Exploring nanobody mutations against an ASCH domain protein

The starting design was a 118-residue nanobody set against an ASCH domain-containing protein from Klosneuvirinae. All structures and changes in binding described here came from computation, not from experiment.

Target sequence: MDKIVLSKEIQQPYLDWIKSGEKVYEGRLKTKIEEWGLKIGRRIKFYDKENPDSWVLIDVTSLPTFADFGTAYDVLGSELIPHKTKNEVIKLYNDLFHNSDEKINDTEPSQMIKDKGVIAFGMRVITMRPLLQ

Starting nanobody: QVQLVESGGGLVQAGGSLRLSCVVSGSTISNQRLGWYRQAPGKQRELVAAITIGGSTVYVDSVKGRFTISKDNAKKTVYLQMNSLKPEDTADYFCNLLIRAYGPEEVWGQGTQVTVSS

Folding the sequences together gives this model.
């Protein structure tokens, strides 16, 4: 079955964690997911901008919503972000998603995240470039 | 195929209590993430409470201390005990398996309406 494939950059180590199966959910602002038009069954190619021969092809399996990334992490745990604590996850996403001039508190979601909400979509790996040893 | 049937909603005065039930068929619930969502008219569906795979519970701030999520694996049933209800809790309530890793489409039941009068 030929599917239209959405191509998106993703940074390491997250790409390798998807390939290994440790990372099952990808979290984004709800408005970004709506902008992508993402639905269950949509296919995404995630690739490393710095090494485009490293990529993974996934199908979207679910689109659960959350108020923020801390709540998403409470529910999904390491399948959202392996090898990080809740506060590290909050800090990670605050650094990515915040209003200009917003005072960032690394223990609470930024105002932008609170206002927009989160989708942490589920992924099923279809195929990938083999991991380098 | 997974099916979800919610029940137990109704009209209740502020300060009252309701217990919602959700019967799951077509899947076990013992190793699933389970959640209750709600949707008020004109608003987007929001998470209210969840049970993690490890058995821990998660609540959004607006319901902490008032709502309790639980389950009965043998009956394949998820519960939401709602105490100290407020008019702001008025919504359609839906249960969901938060991990639907396999399936071509999202499945929701019809929900159960909770109306809290002041």

Residues are numbered sequentially along each chain, without an antibody numbering scheme. The nanobody gathered around the target's helical Val75, touching it with Arg33 from CDR1 and Ala50, Thr52 and Val58 from CDR2. Framework residues Tyr37, Gln44 and Leu47 met the target's Thr65, Lys30 and Phe66, respectively, while Tyr102 in CDR3 rested on its Arg124. Every mutation below was in the nanobody, and the starting design served as the first lead.

1. The first variant changed Thr52 to Ser and Ile99 to Asp. Thr52 had rested on the target's Val75, and Ile99 had grazed its Tyr25. The predicted effect on binding was negative. No reliable pose emerged, but losing a methyl group and putting a charge in place of a hydrocarbon may both have cost nonpolar contact.

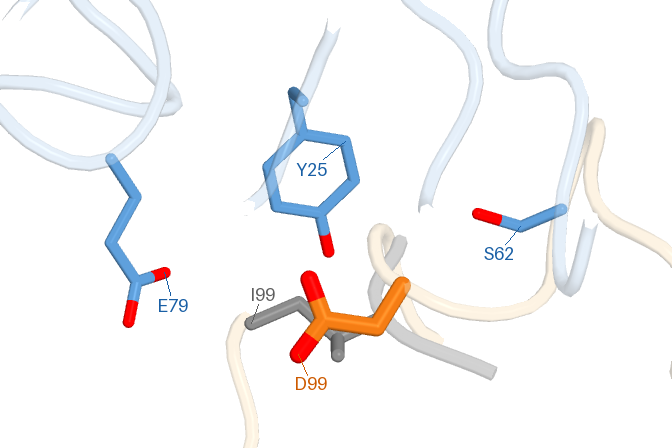
Ile99 to Asp, overlaid on the earlier pose near Tyr25, Ser62 and Glu79, with the old side chain gray, the new one orange and target residues blue. Throughout, dashed lines are the polar contacts of just the one model drawn; the text goes by what most predictions agree on, which may be fewer bonds.

2. Next came Thr52 to Leu, again beside the target's Val75, and Arg100 to Lys, at a position with no lasting contact. Following these mutations, the nanobody was predicted to bind less tightly. Its placement was uncertain, though leucine may have been too bulky for threonine's spot.

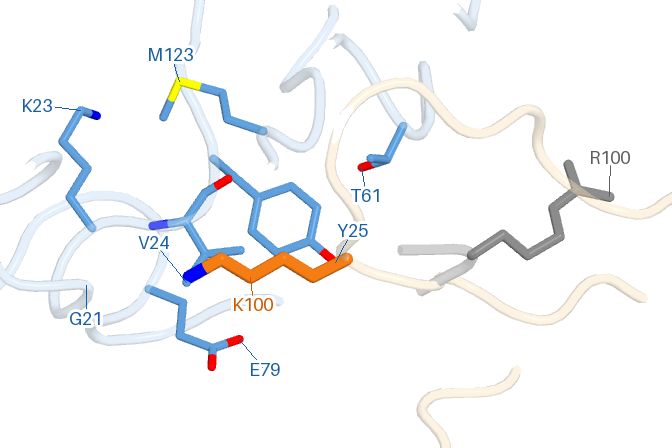
Arg100 to Lys, overlaid on the earlier pose near the target's Val24, Tyr25 and Glu79.

3. Arg100 to Glu and Gly103 to Leu altered CDR3 residues that had no consistent hold on the target. With these in place, predicted binding fell. There was no dependable pose to explain why, although replacing glycine can restrict how a loop bends.

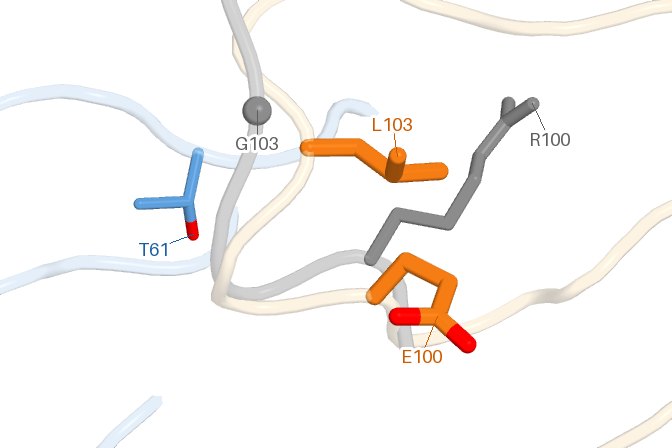
Arg100 to Glu and Gly103 to Leu, with the target's Thr61.

4. Thr52 to Ser shortened the side chain facing the target's Val75, and Arg100 to Ser trimmed one without a stable partner. The model expected binding to fall, and the starting design remained the lead. The pose was again unresolved, leaving the cause open.

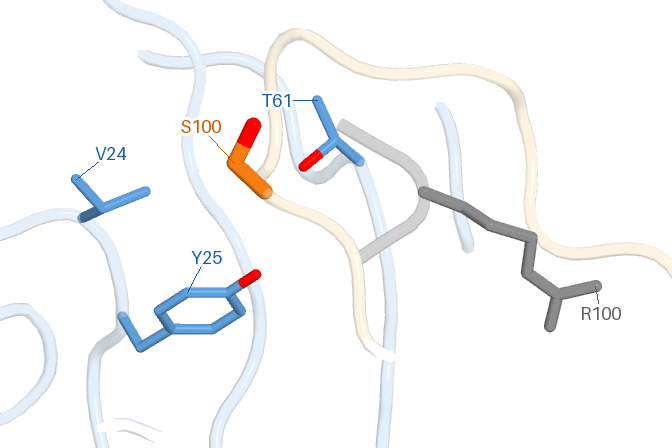
Arg100 to Ser, overlaid on the earlier pose near the target's Val24, Tyr25 and Thr61.

5. Arg33 to Phe came with Glu105 to Arg. Arg33 had lain against the target's Val75 and Leu76, hydrogen bonded to their backbone and formed a salt bridge with Glu79; Glu105 had brushed the target's Ile40. The predicted effect on binding was strongly positive, and this became the current lead. Phe33 kept only the Val75 packing, Ala50 lost its contact, and Arg105 lightly touched the target's Thr61 and Ser62. Neighboring Pro104, however, gained a backbone hydrogen bond to Ser62 and packing on Gly122. Better seating of CDR3 on the target's strands may have outweighed the losses.

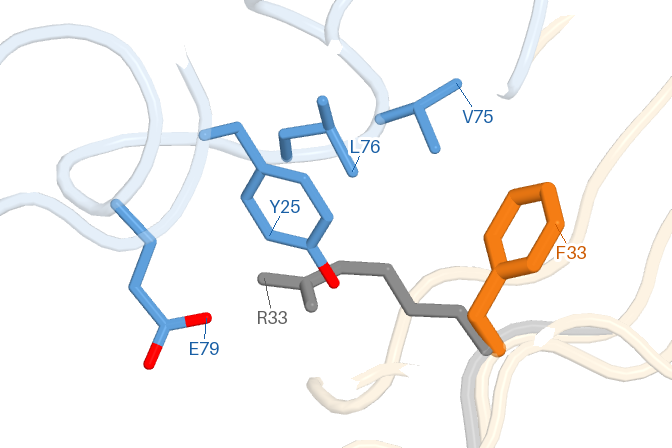
Arg33 to Phe, with the target's Tyr25, Val75, Leu76 and Glu79.

6. Phe33 to Leu and Val58 to Ile followed. Both old residues had touched the target's Val75, and Val58 also met Asp74. The resulting nanobody was predicted to bind much more tightly and became the current lead. Both new side chains kept those partners, and Ala50 returned to Val75. A smaller residue at 33 and a larger one at 58 probably fitted the helix better together.

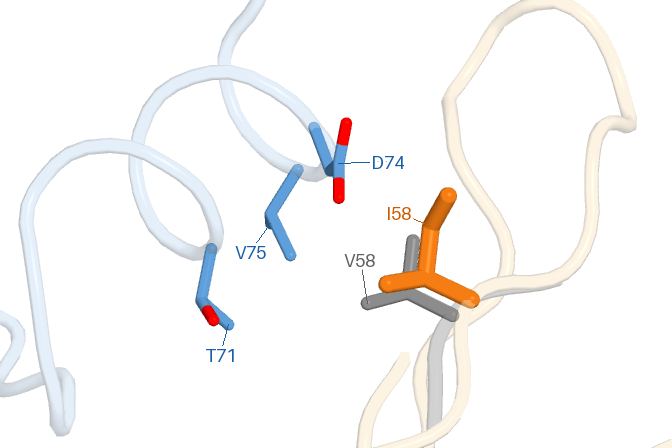
Val58 to Ile, with the target's Thr71, Asp74 and Val75.

7. This variant changed Arg100 to Lys and Pro104 to Arg. By now Arg100 lay on the target's Val24 and paired with Glu79, while Pro104 nestled against Val24, Tyr25 and Gly122, its backbone hydrogen bonded to Thr61 and Ser62. With these mutations in place, predicted binding fell sharply. Lys100 held nothing steadily. Arg104 took over Val24 and Glu79 but lost proline's other contacts, and Glu106 shifted from the target's Pro64 to Ser62 and Leu63. A replacement salt bridge apparently could not make up for unseating the loop.

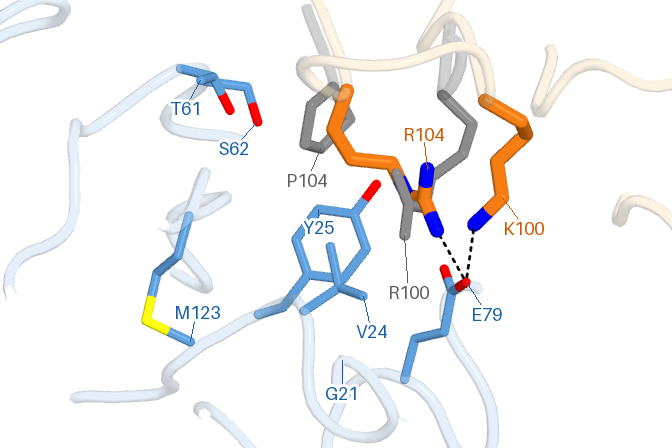
Pro104 to Arg and Arg100 to Lys, with the target's Val24, Tyr25, Thr61, Ser62 and Glu79.

8. Leu33 to Phe enlarged a residue resting on the target's Val75, and Arg105 to His replaced one skimming Thr61 and Ser62. The model expected a steep drop in binding. It found no trustworthy pose. Phenylalanine had served in an earlier lead, which cast suspicion on histidine, though Phe33 might also have suited Ile58 poorly.

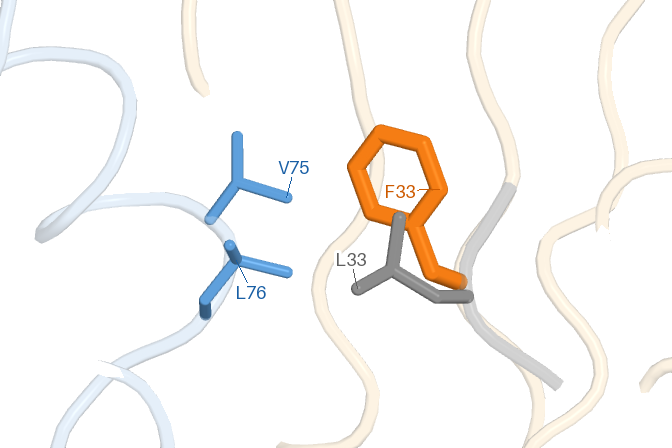
Leu33 to Phe, with the target's Val75 and Leu76.

9. Ile58 to Val and Arg105 to Glu restored two starting residues. Ile58 had covered the target's Asp74 and Val75, while Arg105 sat loosely by Thr61 and Ser62. The predicted effect on binding was strongly negative. The pose was uncertain, but less helix packing and the reversed charge were both plausible causes.

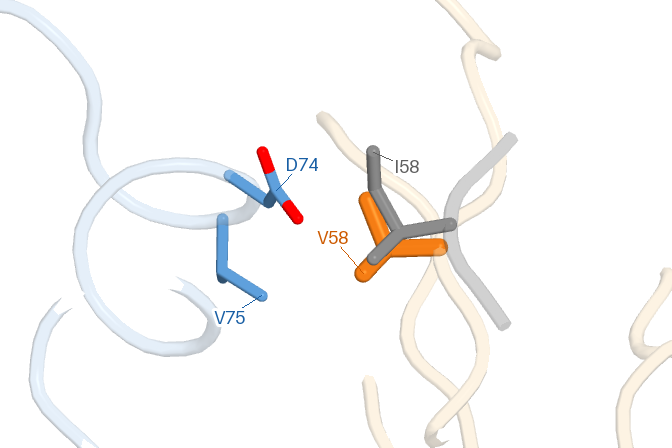
Ile58 to Val, with the target's Asp74 and Val75.

10. Leu33 to Val shortened a contact with the target's Val75, and Arg100 to Leu replaced the partner of Val24 and Glu79. Following these mutations, the nanobody was predicted to bind far less tightly. Val33 hardly reached Val75, Leu100 settled on the target's Tyr25, and Pro104 lost its hydrogen bond to Ser62. Glu106 gained contacts with the target's Ser62 and Leu63, evidently too little to offset the thinner packing and missing salt bridge.

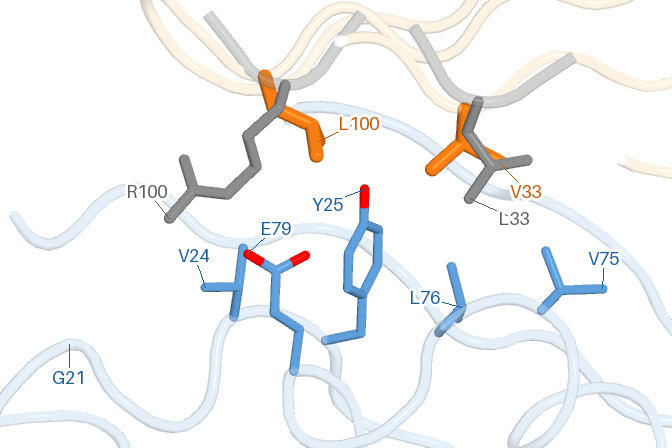
Arg100 to Leu and Leu33 to Val, with the target's Val24, Tyr25, Val75 and Glu79.

11. Pro104 to Gly removed the ring lying on the target's Val24, Tyr25 and Gly122, and Arg105 to Glu reversed the charge near Thr61 and Ser62. With both in place, predicted binding fell a long way. No convincing pose formed. Glycine offers neither proline's packing surface nor its rigidity, though the charge reversal may have contributed too.

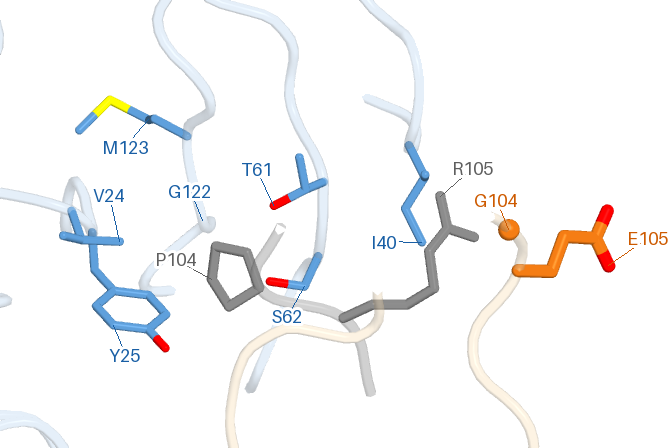
Pro104 to Gly and Arg105 to Glu, overlaid on the earlier pose near the target's Val24, Tyr25, Thr61, Ser62 and Gly122.

12. Ile58 to Val, facing the target's Asp74 and Val75, was paired with Arg100 to Leu, facing Val24 and Glu79. The model expected binding to fall substantially. It could not place the nanobody reliably, perhaps because both the helix packing and the charge pairing had been pared back.

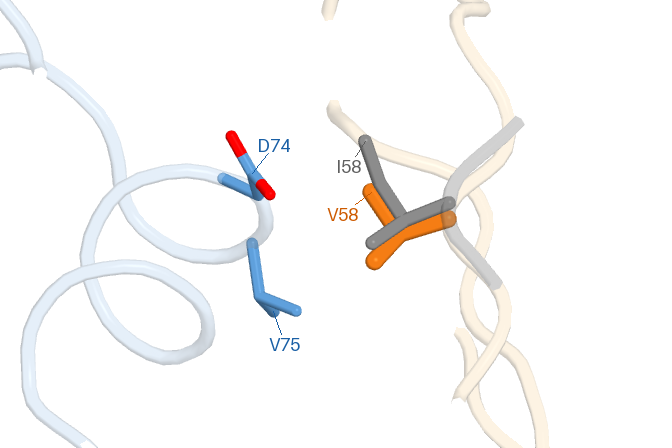
Ile58 to Val, beside the target's Asp74 and Val75.

13. Leu98 to Val and Pro104 to Leu changed two residues touching the target's Tyr25, with Pro104 also holding Val24, Thr61, Ser62 and Gly122. The predicted effect on binding was heavily negative. The pose was unresolved, but since both replacements were nonpolar, shape and reach probably mattered beyond hydrophobicity.

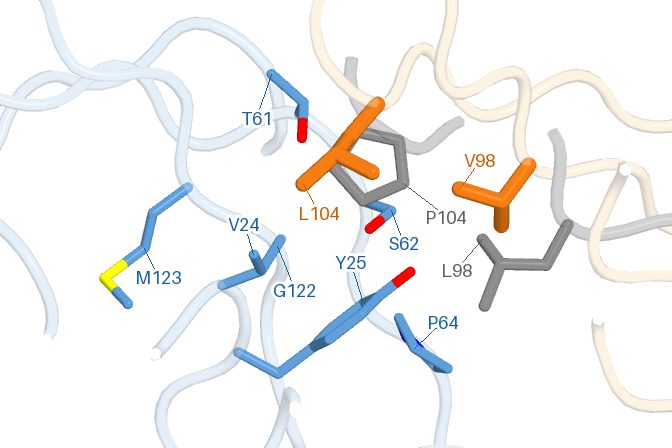
Pro104 to Leu and Leu98 to Val, with the target's Val24, Tyr25, Thr61, Ser62 and Gly122.

14. Arg105 to Asp came with Glu106 to Val. Arg105 had just reached the target's Thr61 and Ser62, and Glu106 had leaned on Pro64. The variant was predicted to bind much less tightly and had no settled pose. As in the other variants making position 105 acidic, negative charge there may have been unwelcome.

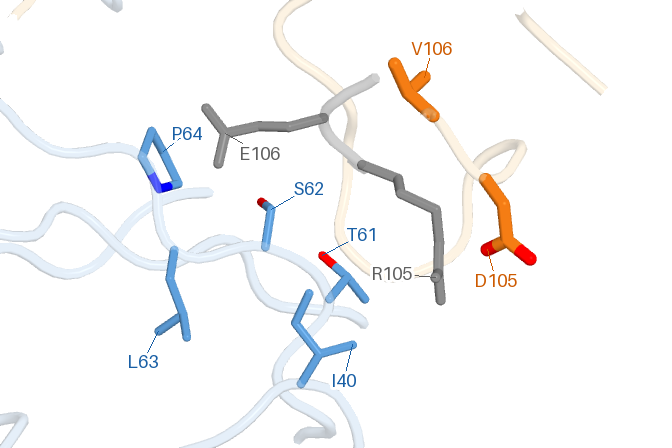
Glu106 to Val and Arg105 to Asp, overlaid on the earlier pose near the target's Thr61, Ser62 and Pro64.

15. Leu33 to Tyr and Glu106 to Arg changed the residues on the target's Val75 and Pro64, respectively. With these in place, predicted binding dropped markedly. The placement was too doubtful to explain it, though a bulky ring at the helix or another positive charge beside Arg105 could have interfered.

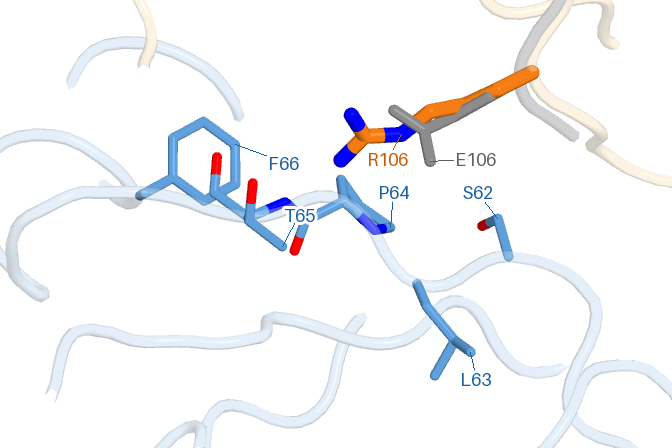
Glu106 to Arg, overlaid on the earlier pose near the target's Ser62, Leu63 and Pro64.

16. Leu33 to Arg restored the starting residue at the target's Val75, and Tyr102 to Glu replaced a side chain that no longer kept a target contact. The model expected binding to rise, and this became the current lead. Arg33 regained its packing and backbone hydrogen bonds at Val75 and Leu76, along with the Glu79 salt bridge. Glu102 only grazed the target's Arg124, so the arginine seemed the likelier contributor, although it was not tested alone.

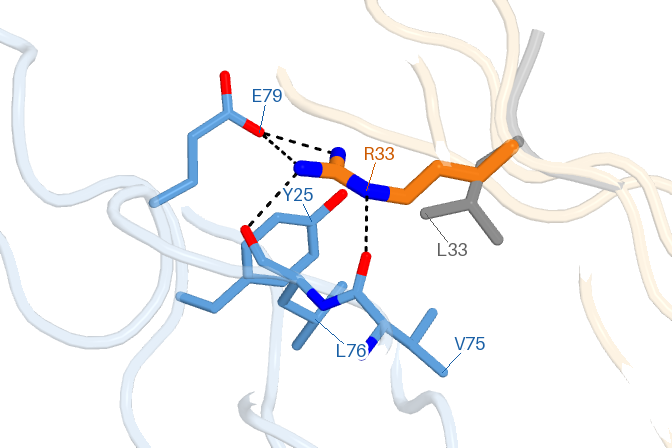
Leu33 to Arg, with the target's Tyr25, Val75, Leu76 and Glu79.

Variant 16 was the best design overall, with a confidently modelled interface and much stronger predicted binding than the start. Its net mutations were Val58 to Ile, Tyr102 to Glu and Glu105 to Arg.

Final nanobody: QVQLVESGGGLVQAGGSLRLSCVVSGSTISNQRLGWYRQAPGKQRELVAAITIGGSTIYVDSVKGRFTISKDNAKKTVYLQMNSLKPEDTADYFCNLLIRAEGPREVWGQGTQVTVSS

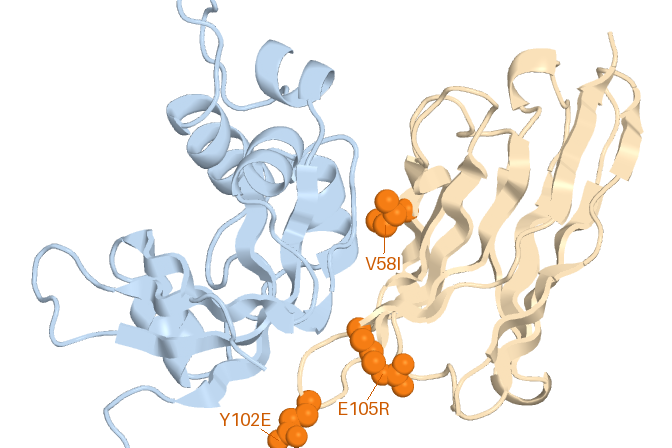
The final complex, with the target pale blue, the nanobody pale orange and side chains differing from the start as orange spheres.

Mutations always came in pairs, so individual preferences remained inferences. At the target's Val75 helix, the predictions favored isoleucine at nanobody position 58 and arginine at 33, which could pack, hydrogen bond to the backbone and pair with the target's Glu79. Leucine also served at 33, and Arg100 supplied another partner for that glutamate.

Along the target's strands, they favored a rigid Pro104 against Val24, Tyr25, Thr61, Ser62 and Gly122, supported by Leu98 on Tyr25 and Glu106 on Pro64. Arginine was preferred at 105, for reasons its faint contacts did not explain. Framework residues Tyr37 and Gln44 provided hydrogen bonds throughout the first and final designs, and Leu47 covered the target's Phe66. The predictions argued against acidic residues at 105, shortening the side chains at 33, 58 or 98 to valine, and replacing Thr52, Arg100, Pro104 or Glu106.